# Antibody Fv design against a Flavobacteriales SDR family NAD(P)-dependent oxidoreductase

Target sequence: MKNIVIIGGSKGIGSAILMQQLQSNQVFNISRTAPDLSHPNLTHYPVDVLQDELPEIENIDTLIYCPGSINLKPIGNLSISDFKNDFEINVIGAVKAIQKYLPALRKGKQPSILLFSTVAA

Starting Fv, numbered sequentially along each chain: VH: QVQLVQSGAEVKKPGASVKVSCKASGYTRNNNALNWVRQAPGQGLEWMGWIVPLLGNTNYAQKVQGRVTMTADTSTSTAYMDLRSLRSDDTAVYYCARLETRRKSRYYHYIAVWGQGTTVTVSS VL: DIVMTQTPLSLSVTPGQPASISCKSSQSYVNSNIKDRLYWYLQKPGQPPQLLIYEVSNRASGVPDRFSGSGSGTDFTLKISRVEAEDVGIYYCMQDLGQQSTFGQGTKVEIK

This is the structural model for those sequences.
Amino acid sequence: MKNIVIIGGSKGIGSAILMQQLQSNQVFNISRTAPDLSHPNLTHYPVDVLQDELPEIENIDTLIYCPGSINLKPIGNLSISDFKNDFEINVIGAVKAIQKYLPALRKGKQPSILLFSTVAA
Amino acid sequence: QVQLVQSGAEVKKPGASVKVSCKASGYTRNNNALNWVRQAPGQGLEWMGWIVPLLGNTNYAQKVQGRVTMTADTSTSTAYMDLRSLRSDDTAVYYCARLETRRKSRYYHYIAVWGQGTTVTVSS
Amino acid sequence: DIVMTQTPLSLSVTPGQPASISCKSSQSYVNSNIKDRLYWYLQKPGQPPQLLIYEVSNRASGVPDRFSGSGSGTDFTLKISRVEAEDVGIYYCMQDLGQQSTFGQGTKVEIK
Repeated sequence: MKNIVIIGGSKGIGSAILMQQLQSNQVFNISRTAPDLSHPNLTHYPVDVLQDELPEIENIDTLIYCPGSINLKPIGNLSISDFKNDFEINVIGAVKAIQKYLPALRKGKQPSILLFSTVAA
Repeated sequence: QVQLVQSGAEVKKPGASVKVSCKASGYTRNNNALNWVRQAPGQGLEWMGWIVPLLGNTNYAQKVQGRVTMTADTSTSTAYMDLRSLRSDDTAVYYCARLETRRKSRYYHYIAVWGQGTTVTVSS
Repeated sequence: DIVMTQTPLSLSVTPGQPASISCKSSQSYVNSNIKDRLYWYLQKPGQPPQLLIYEVSNRASGVPDRFSGSGSGTDFTLKISRVEAEDVGIYYCMQDLGQQSTFGQGTKVEIK
């Protein structure tokens, strides 16, 4: 079994990825709210990636970063604050997670990082 | 509050099969993993396996691997444990037990609610 | 095969006196991130088991503070600071490793 770290696995696309990974892996989920699932291979850390210290997790085979939210407004209605929030969630959060877990990823089997990004259509 | 209600006592001959049911009622979430645990007369608890009803995942204890099948029907909130090729040392009380998540839990890995038990007697 | 060994297997205690139950795993954790999934259960006479302690040291809801758990690695302990008549039953430790769970043999606690 592999050690999969998912940031943002409690809802939406992150939840679907979490359920898929649980079929064959140990999953360590990091998000403010817990996934709506009790699974023997699931560990949940109630942590905000932007505000809190990330937990220690060793020998990570895959880090999956799922964006928390995006602003779906017409481009004329987006504020600078909206862009800064999206940047923090999609870029700063991802960098923080990678920086924290890179040493543990180097100890994994075939380590990988998967970043989920979205662009308003 | 979740309650687990199991099927009634069974008497079987060696070589037969038994299927024990476990129905969740009350404030249940059908997503939670369910364990099966047995207890032979005068003996300790023996873990048999778990099922995650939402995903259909199962895992069985080595001692019963190949003889047990755990299934779930999420539409009726009922799980089943089918044990085949019964032997006299399968005589036990069989429990279902569920992992629960608390709404305020920061960790997603504790609390079992136990069924009342189902007595299975295997005798010649 | 993982074996959880409890000592003692039987304990006769004068009311109000302390009790201590040891639980030892034959194998250290396969996954270093899953090292605190150890639980204690009480099975009172004629009843199903009930959860006392989760994740080594956390008391389940409604469990009196005279119960405490501790330990790490392969060695874990349940302590009852003052045994009361209602504490009679069989105590089990259980290690949950995700893929497998294993109970100890049980420790019968009686009042003398």

All structures and binding changes described here were predicted by computation, not observed.

## Round 1: heavy A33L + Y107F

Heavy Ala33 formed a backbone-to-backbone hydrogen bond with target Ser38 and lay against Pro40, while heavy Tyr107 grazed target His44. With both changes introduced, predicted affinity fell, and they were dropped. Leu33 still met both target residues, but Phe107 had no stable contact and heavy Asn32 lost its packing on target Ser38. Either change could have been responsible.

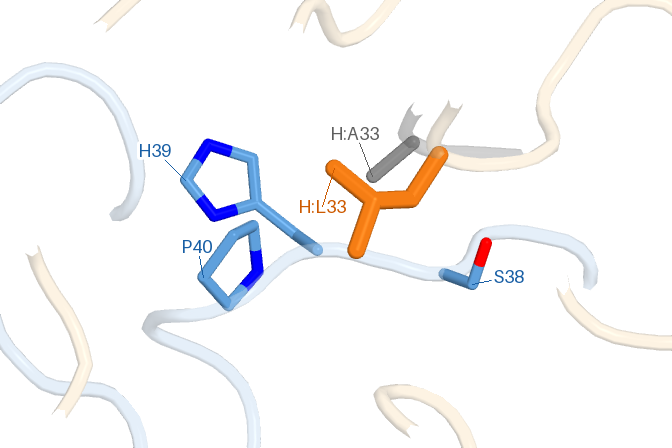
Heavy A33L beside target Ser38, His39 and Pro40, with the old side chain gray, the new one orange and target residues blue. Here and below, any dashes link polar atoms that lie close in one sampled model; a bond that most other predictions lack is treated as absent in the text.

## Round 2: heavy R106K

Heavy Arg106 only brushed target His44, Tyr45 and Pro46. The predicted affinity conferred by R106K roughly equaled that of the working design, which stayed as it was. Lysine skimmed target Pro46 alone. Exchanging positive side chains at the interface's edge probably mattered little.

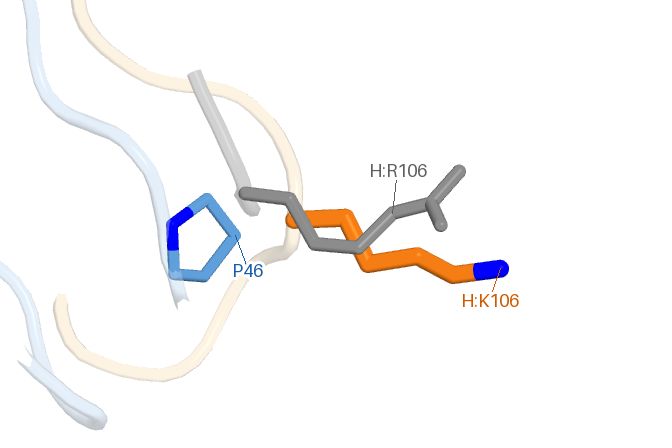
Heavy R106K near target Pro46.

## Round 3: light I34H + G98Y

Light Ile34 rested on target Gln26 and Phe28, and light Gly98 lightly touched target Gln26, Pro40 and Asn41. Modelled binding after these changes was reduced, so neither was kept. His34 merely grazed target Gln26, and Tyr98 found no lasting partner. Losing nonpolar contact with target Phe28 may have contributed, although the changes were not separated.

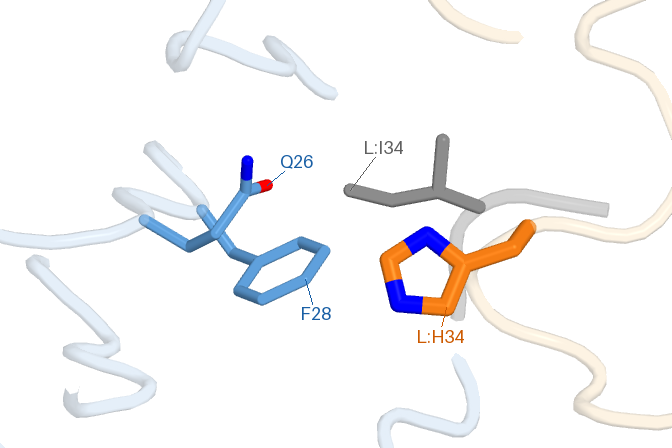
Light I34H beside target Gln26 and Phe28.

## Round 4: heavy L55P + T101Y

Heavy Leu55 packed against target Met19, and heavy Thr101 brushed target Ser38. Placed in the working design, the pair appeared strongly unfavorable to predicted binding and was discarded. Pro55 met target Gln23 instead of Met19, while Tyr101 still only brushed Ser38. Proline may have distorted CDR-H2, or tyrosine may have been too bulky.

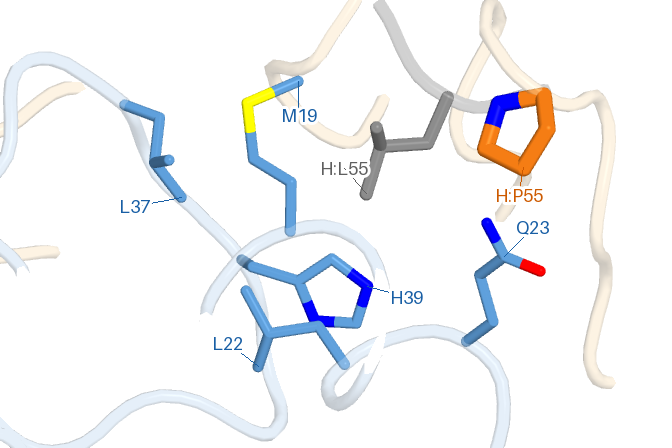
Heavy L55P with target Met19, Leu22, Gln23, Leu37 and His39.

## Round 5: heavy W50I

Heavy Trp50 covered target His39 and Pro40. Once W50I was in the sequence, computed affinity was lower, and tryptophan stayed. Isoleucine reached only Pro40, and heavy Ala33 lost its own contact with that proline. The broad indole ring probably spanned this target loop better than a short branched side chain could.

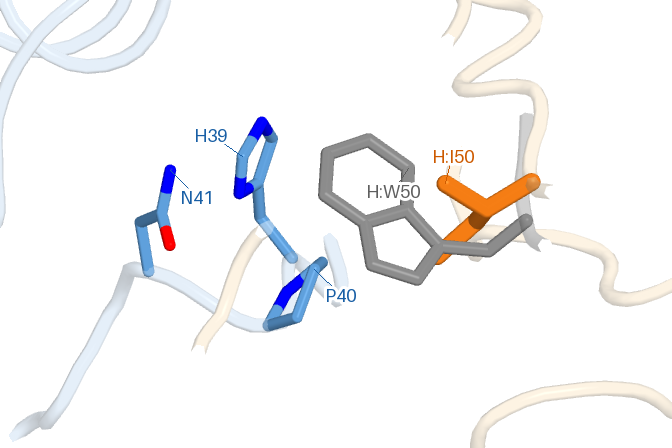
Heavy W50I beside target His39, Pro40 and Asn41.

## Round 6: heavy S105P

Heavy Ser105, in CDR-H3, had no stable contact with the target. The S105P variant showed a predicted gain in affinity and became the working design. Proline made no stable contact either, but heavy Asn31 gained a backbone hydrogen bond with target Ser38, heavy Asn57 settled against target Gln23, and heavy Leu99 reached target His39. Proline restricts backbone motion, so it may have helped indirectly by shaping the loop.

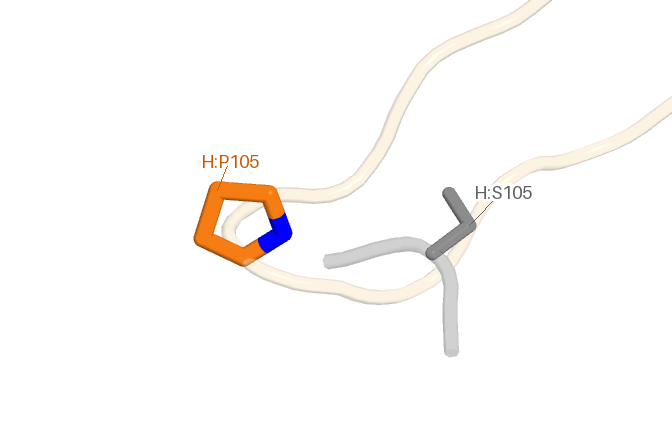
Heavy S105P, with the old binder overlaid on the new pose and no target residue near enough to draw.

## Round 7: light N31D

Light Asn31 hydrogen-bonded to target Asn3. With N31D introduced, predicted affinity held about steady, and the change was not adopted. Aspartate bonded to target Gln26 instead, so one polar contact seemingly replaced another of similar value.

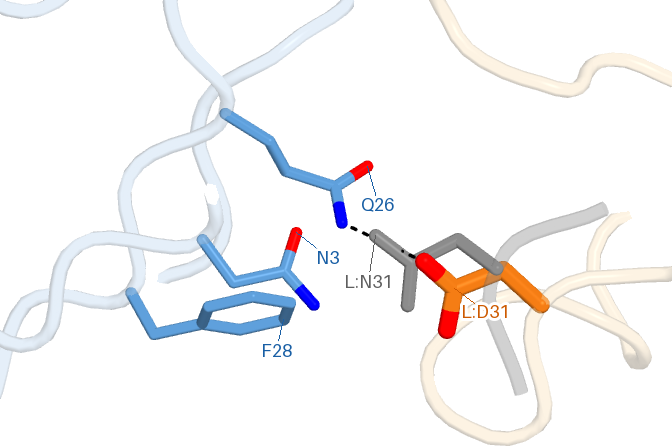
Light N31D with target Asn3, Gln26 and Phe28.

## Round 8: heavy L99N

Heavy Leu99 lay against target Ser38, His39 and Pro40. The computed affinity conferred by L99N trailed that of the working design, so leucine remained. Asparagine only skimmed Ser38 and Pro40, and heavy Asn32 and Thr101 lost their hydrogen bonds to target Ser38. A new salt bridge from heavy Arg103 to target Asp36 did not compensate. Leucine's nonpolar bulk probably seated the target loop against its bonding partners.

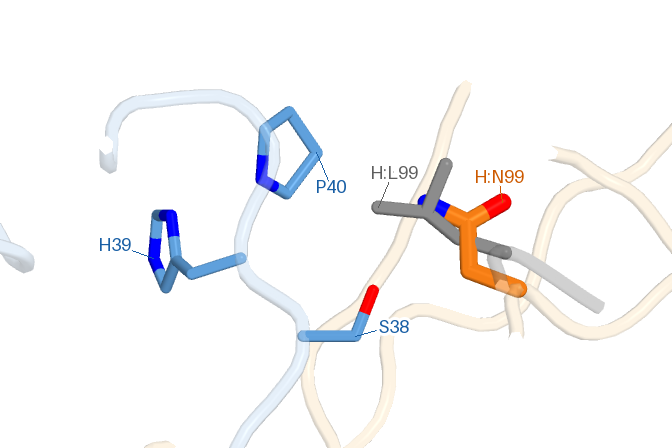
Heavy L99N beside target Ser38, His39 and Pro40.

## Round 9: heavy L55I + T101G

Heavy Leu55 contacted target Met19, and heavy Thr101 now hydrogen-bonded to target Ser38. Predicted binding after the two changes was weaker, and both were set aside. Ile55 preserved the Met19 contact, whereas Gly101 had no hydroxyl to offer Ser38. The missing bond was a plausible cause, but an effect of isoleucine could not be excluded.

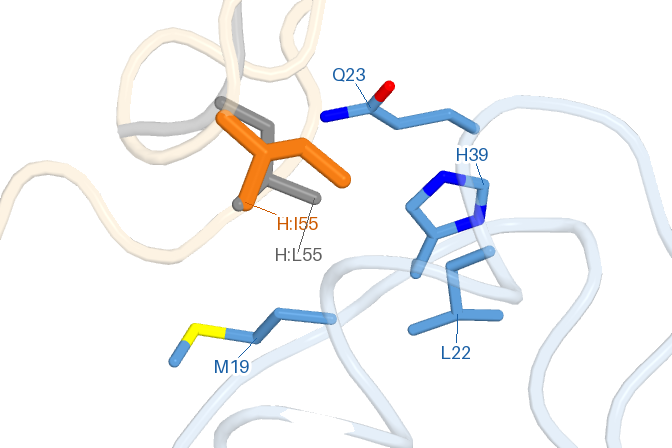
Heavy L55I with target Met19, Leu22, Gln23 and His39.

## Round 10: heavy Y107E + light I34E

Heavy Tyr107 packed against target Ala34, Thr43 and His44 and hydrogen-bonded to the backbone of target Leu37. Light Ile34 rested on target Phe28. Together the changes seemed highly unfavorable to modelled binding and were rejected. No reliable pose emerged, so new contacts could not be assigned. Placing charges where ring and hydrocarbon surfaces had packed may have been costly at either site.

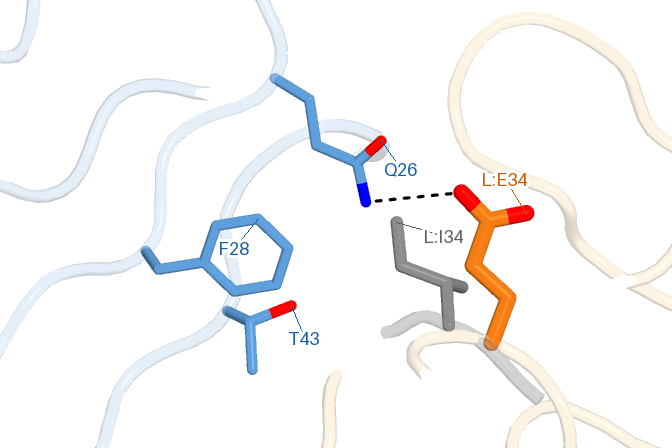
Light I34E with target Gln26, Phe28 and Thr43.

## Round 11: heavy L99N + H109Y

Heavy Leu99 spanned target Ser38, His39 and Pro40, and heavy His109 also leaned on that proline. Once both changes were in, predicted affinity was lower, and the working design stood. Tyr109 kept the Pro40 contact, but Asn99 just grazed Ser38, which again lost its bonds from heavy Asn32 and Thr101. This resembled L99N alone, with no rescue by tyrosine.

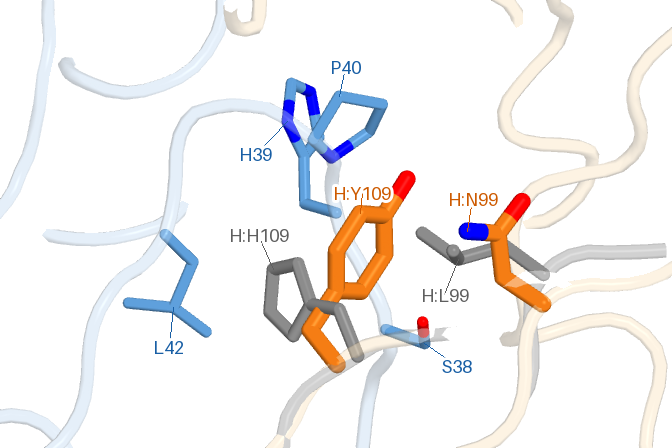
Heavy L99N + H109Y with target Ser38, His39, Pro40 and Leu42.

## Round 12: heavy H109Y

Heavy His109 sat against target Pro40. On its own, H109Y gave a predicted loss in affinity and was not retained. Tyrosine shifted onto target Ser38 and Leu42, and heavy Tyr107 lost contact with target Thr43. The larger ring perhaps fitted less comfortably beside the target loop.

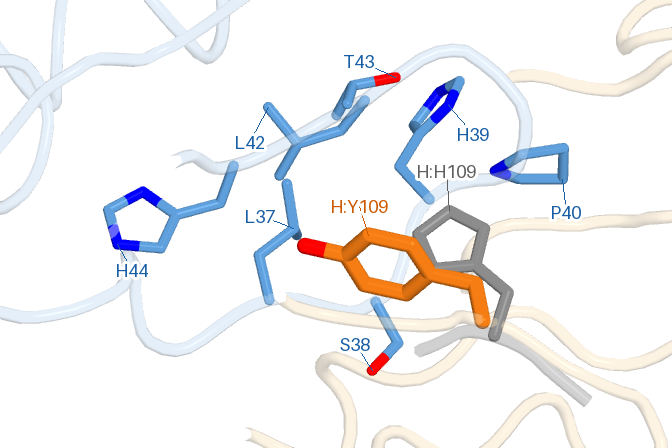
Heavy H109Y with target Leu37 through Pro40 and Leu42 through His44.

## Round 13: heavy W50T

Heavy Trp50 lay across target His39 and Pro40. With W50T introduced, modelled affinity fell sharply, so tryptophan was kept. Threonine made no stable target contact, and heavy Ala33 again lost target Pro40. Alongside W50I, this suggested that the penalty grew as the side chain covered less of the loop.

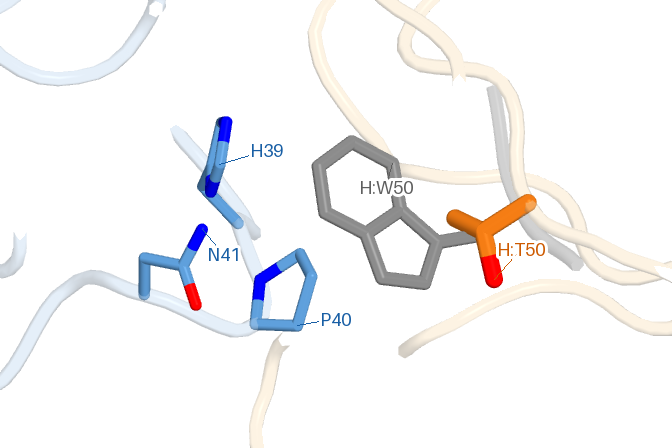
Heavy W50T beside target His39, Pro40 and Asn41.

## Round 14: heavy N32H + light I34L

Heavy Asn32 both packed against and hydrogen-bonded to target Ser38, while light Ile34 contacted target Phe28. The predicted affinity conferred by the pair exceeded that of the working design, and both changes were carried forward. His32 preserved both interactions with Ser38, and Leu34 reached target Gln26 as well as Phe28. Leucine's different branching may have improved the fit, but neither change was tested alone.

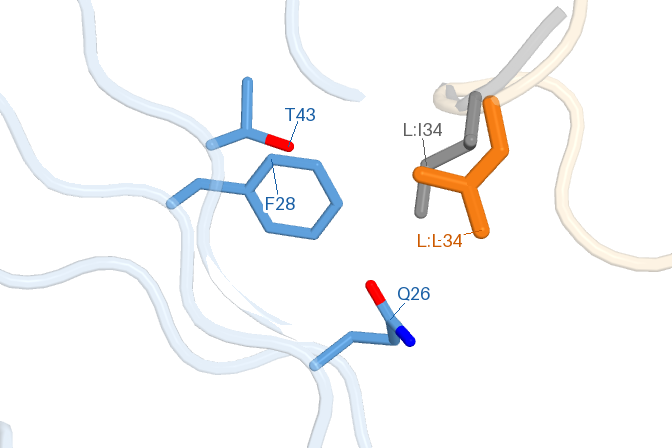
Light I34L with target Gln26, Phe28 and Thr43.

## Round 15: heavy L99N + H109Y

Heavy Leu99 still contacted target Ser38, His39 and Pro40. Heavy His109 touched Pro40 and now also hydrogen-bonded to the backbone of target His39. Computed binding after these changes was greatly reduced, and they were dropped. Asn99 made only glancing contacts, Tyr109 moved to target Ser38 and Leu42, and heavy His32 and Thr101 lost their bonds to Ser38. New contacts elsewhere apparently could not offset a looser grip on this loop.

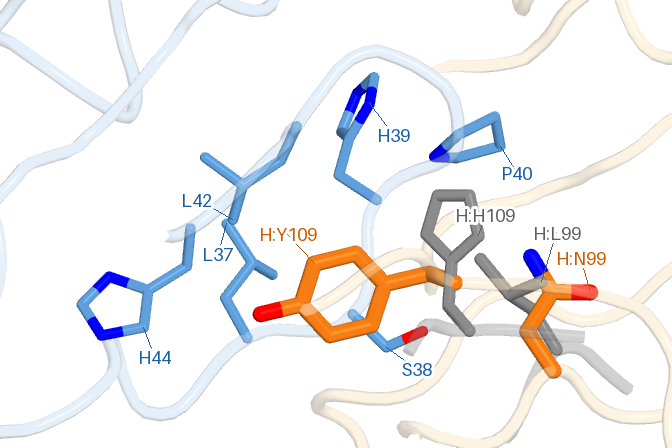
Heavy L99N + H109Y with target Leu37 through Pro40, Leu42 and His44.

## Round 16: heavy L99N

Heavy Leu99 packed along target Ser38, His39 and Pro40. Placed alone in the working design, L99N appeared strongly unfavorable to predicted binding and was not kept. Asparagine only brushed Ser38 and Pro40, heavy His32 lost its bond to target Ser38, and heavy His109 lost its bond to the target His39 backbone. A large predicted loss therefore did not require H109Y, and leucine again seemed to support the surrounding hydrogen bonds.

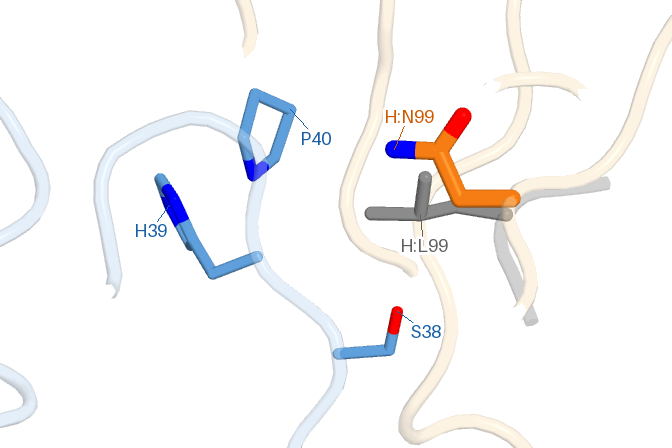
Heavy L99N next to target Ser38, His39 and Pro40.

## Final design

The best design came from round 14 and carried heavy N32H + S105P and light I34L. It was predicted to bind far better than the starting Fv, with a confidently modelled interface.

Final sequence: VH: QVQLVQSGAEVKKPGASVKVSCKASGYTRNNHALNWVRQAPGQGLEWMGWIVPLLGNTNYAQKVQGRVTMTADTSTSTAYMDLRSLRSDDTAVYYCARLETRRKPRYYHYIAVWGQGTTVTVSS VL: DIVMTQTPLSLSVTPGQPASISCKSSQSYVNSNLKDRLYWYLQKPGQPPQLLIYEVSNRASGVPDRFSGSGSGTDFTLKISRVEAEDVGIYYCMQDLGQQSTFGQGTKVEIK

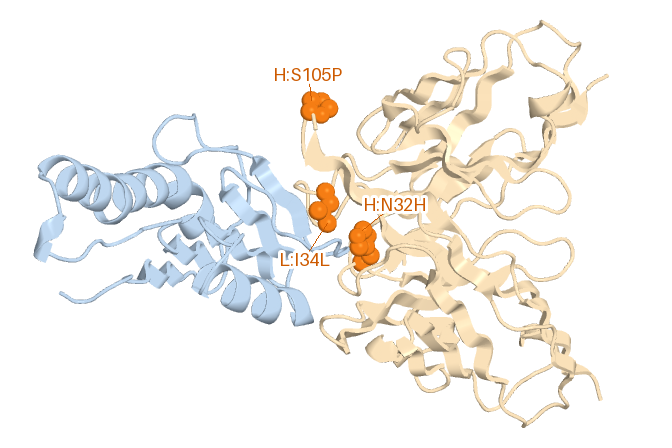
The final complex, with the target pale blue, the binder pale orange and side chains differing from the start as orange spheres.

## What this target wants from a binder

The predictions favored a close grip on the target's Ser38, His39 and Pro40 loop. Single changes supported a broad aromatic ring at heavy 50, nonpolar leucine at heavy 99, and histidine over tyrosine at heavy 109. Proline at heavy 105 was favored despite making no stable contact.

Evidence from paired changes was less direct. It pointed to hydrogen-bonding side chains at heavy 32 and 101 for target Ser38, tyrosine at heavy 107, and leucines at heavy 55 and light 34 for target Met19 and Phe28, respectively. Conservative swaps at heavy 106 and light 31 were tolerated.

The models argued against shrinking heavy Trp50, placing asparagine at heavy 99, or putting glutamate at both heavy 107 and light 34. New contacts elsewhere did not make up for a predicted weakening of the hold on the central loop.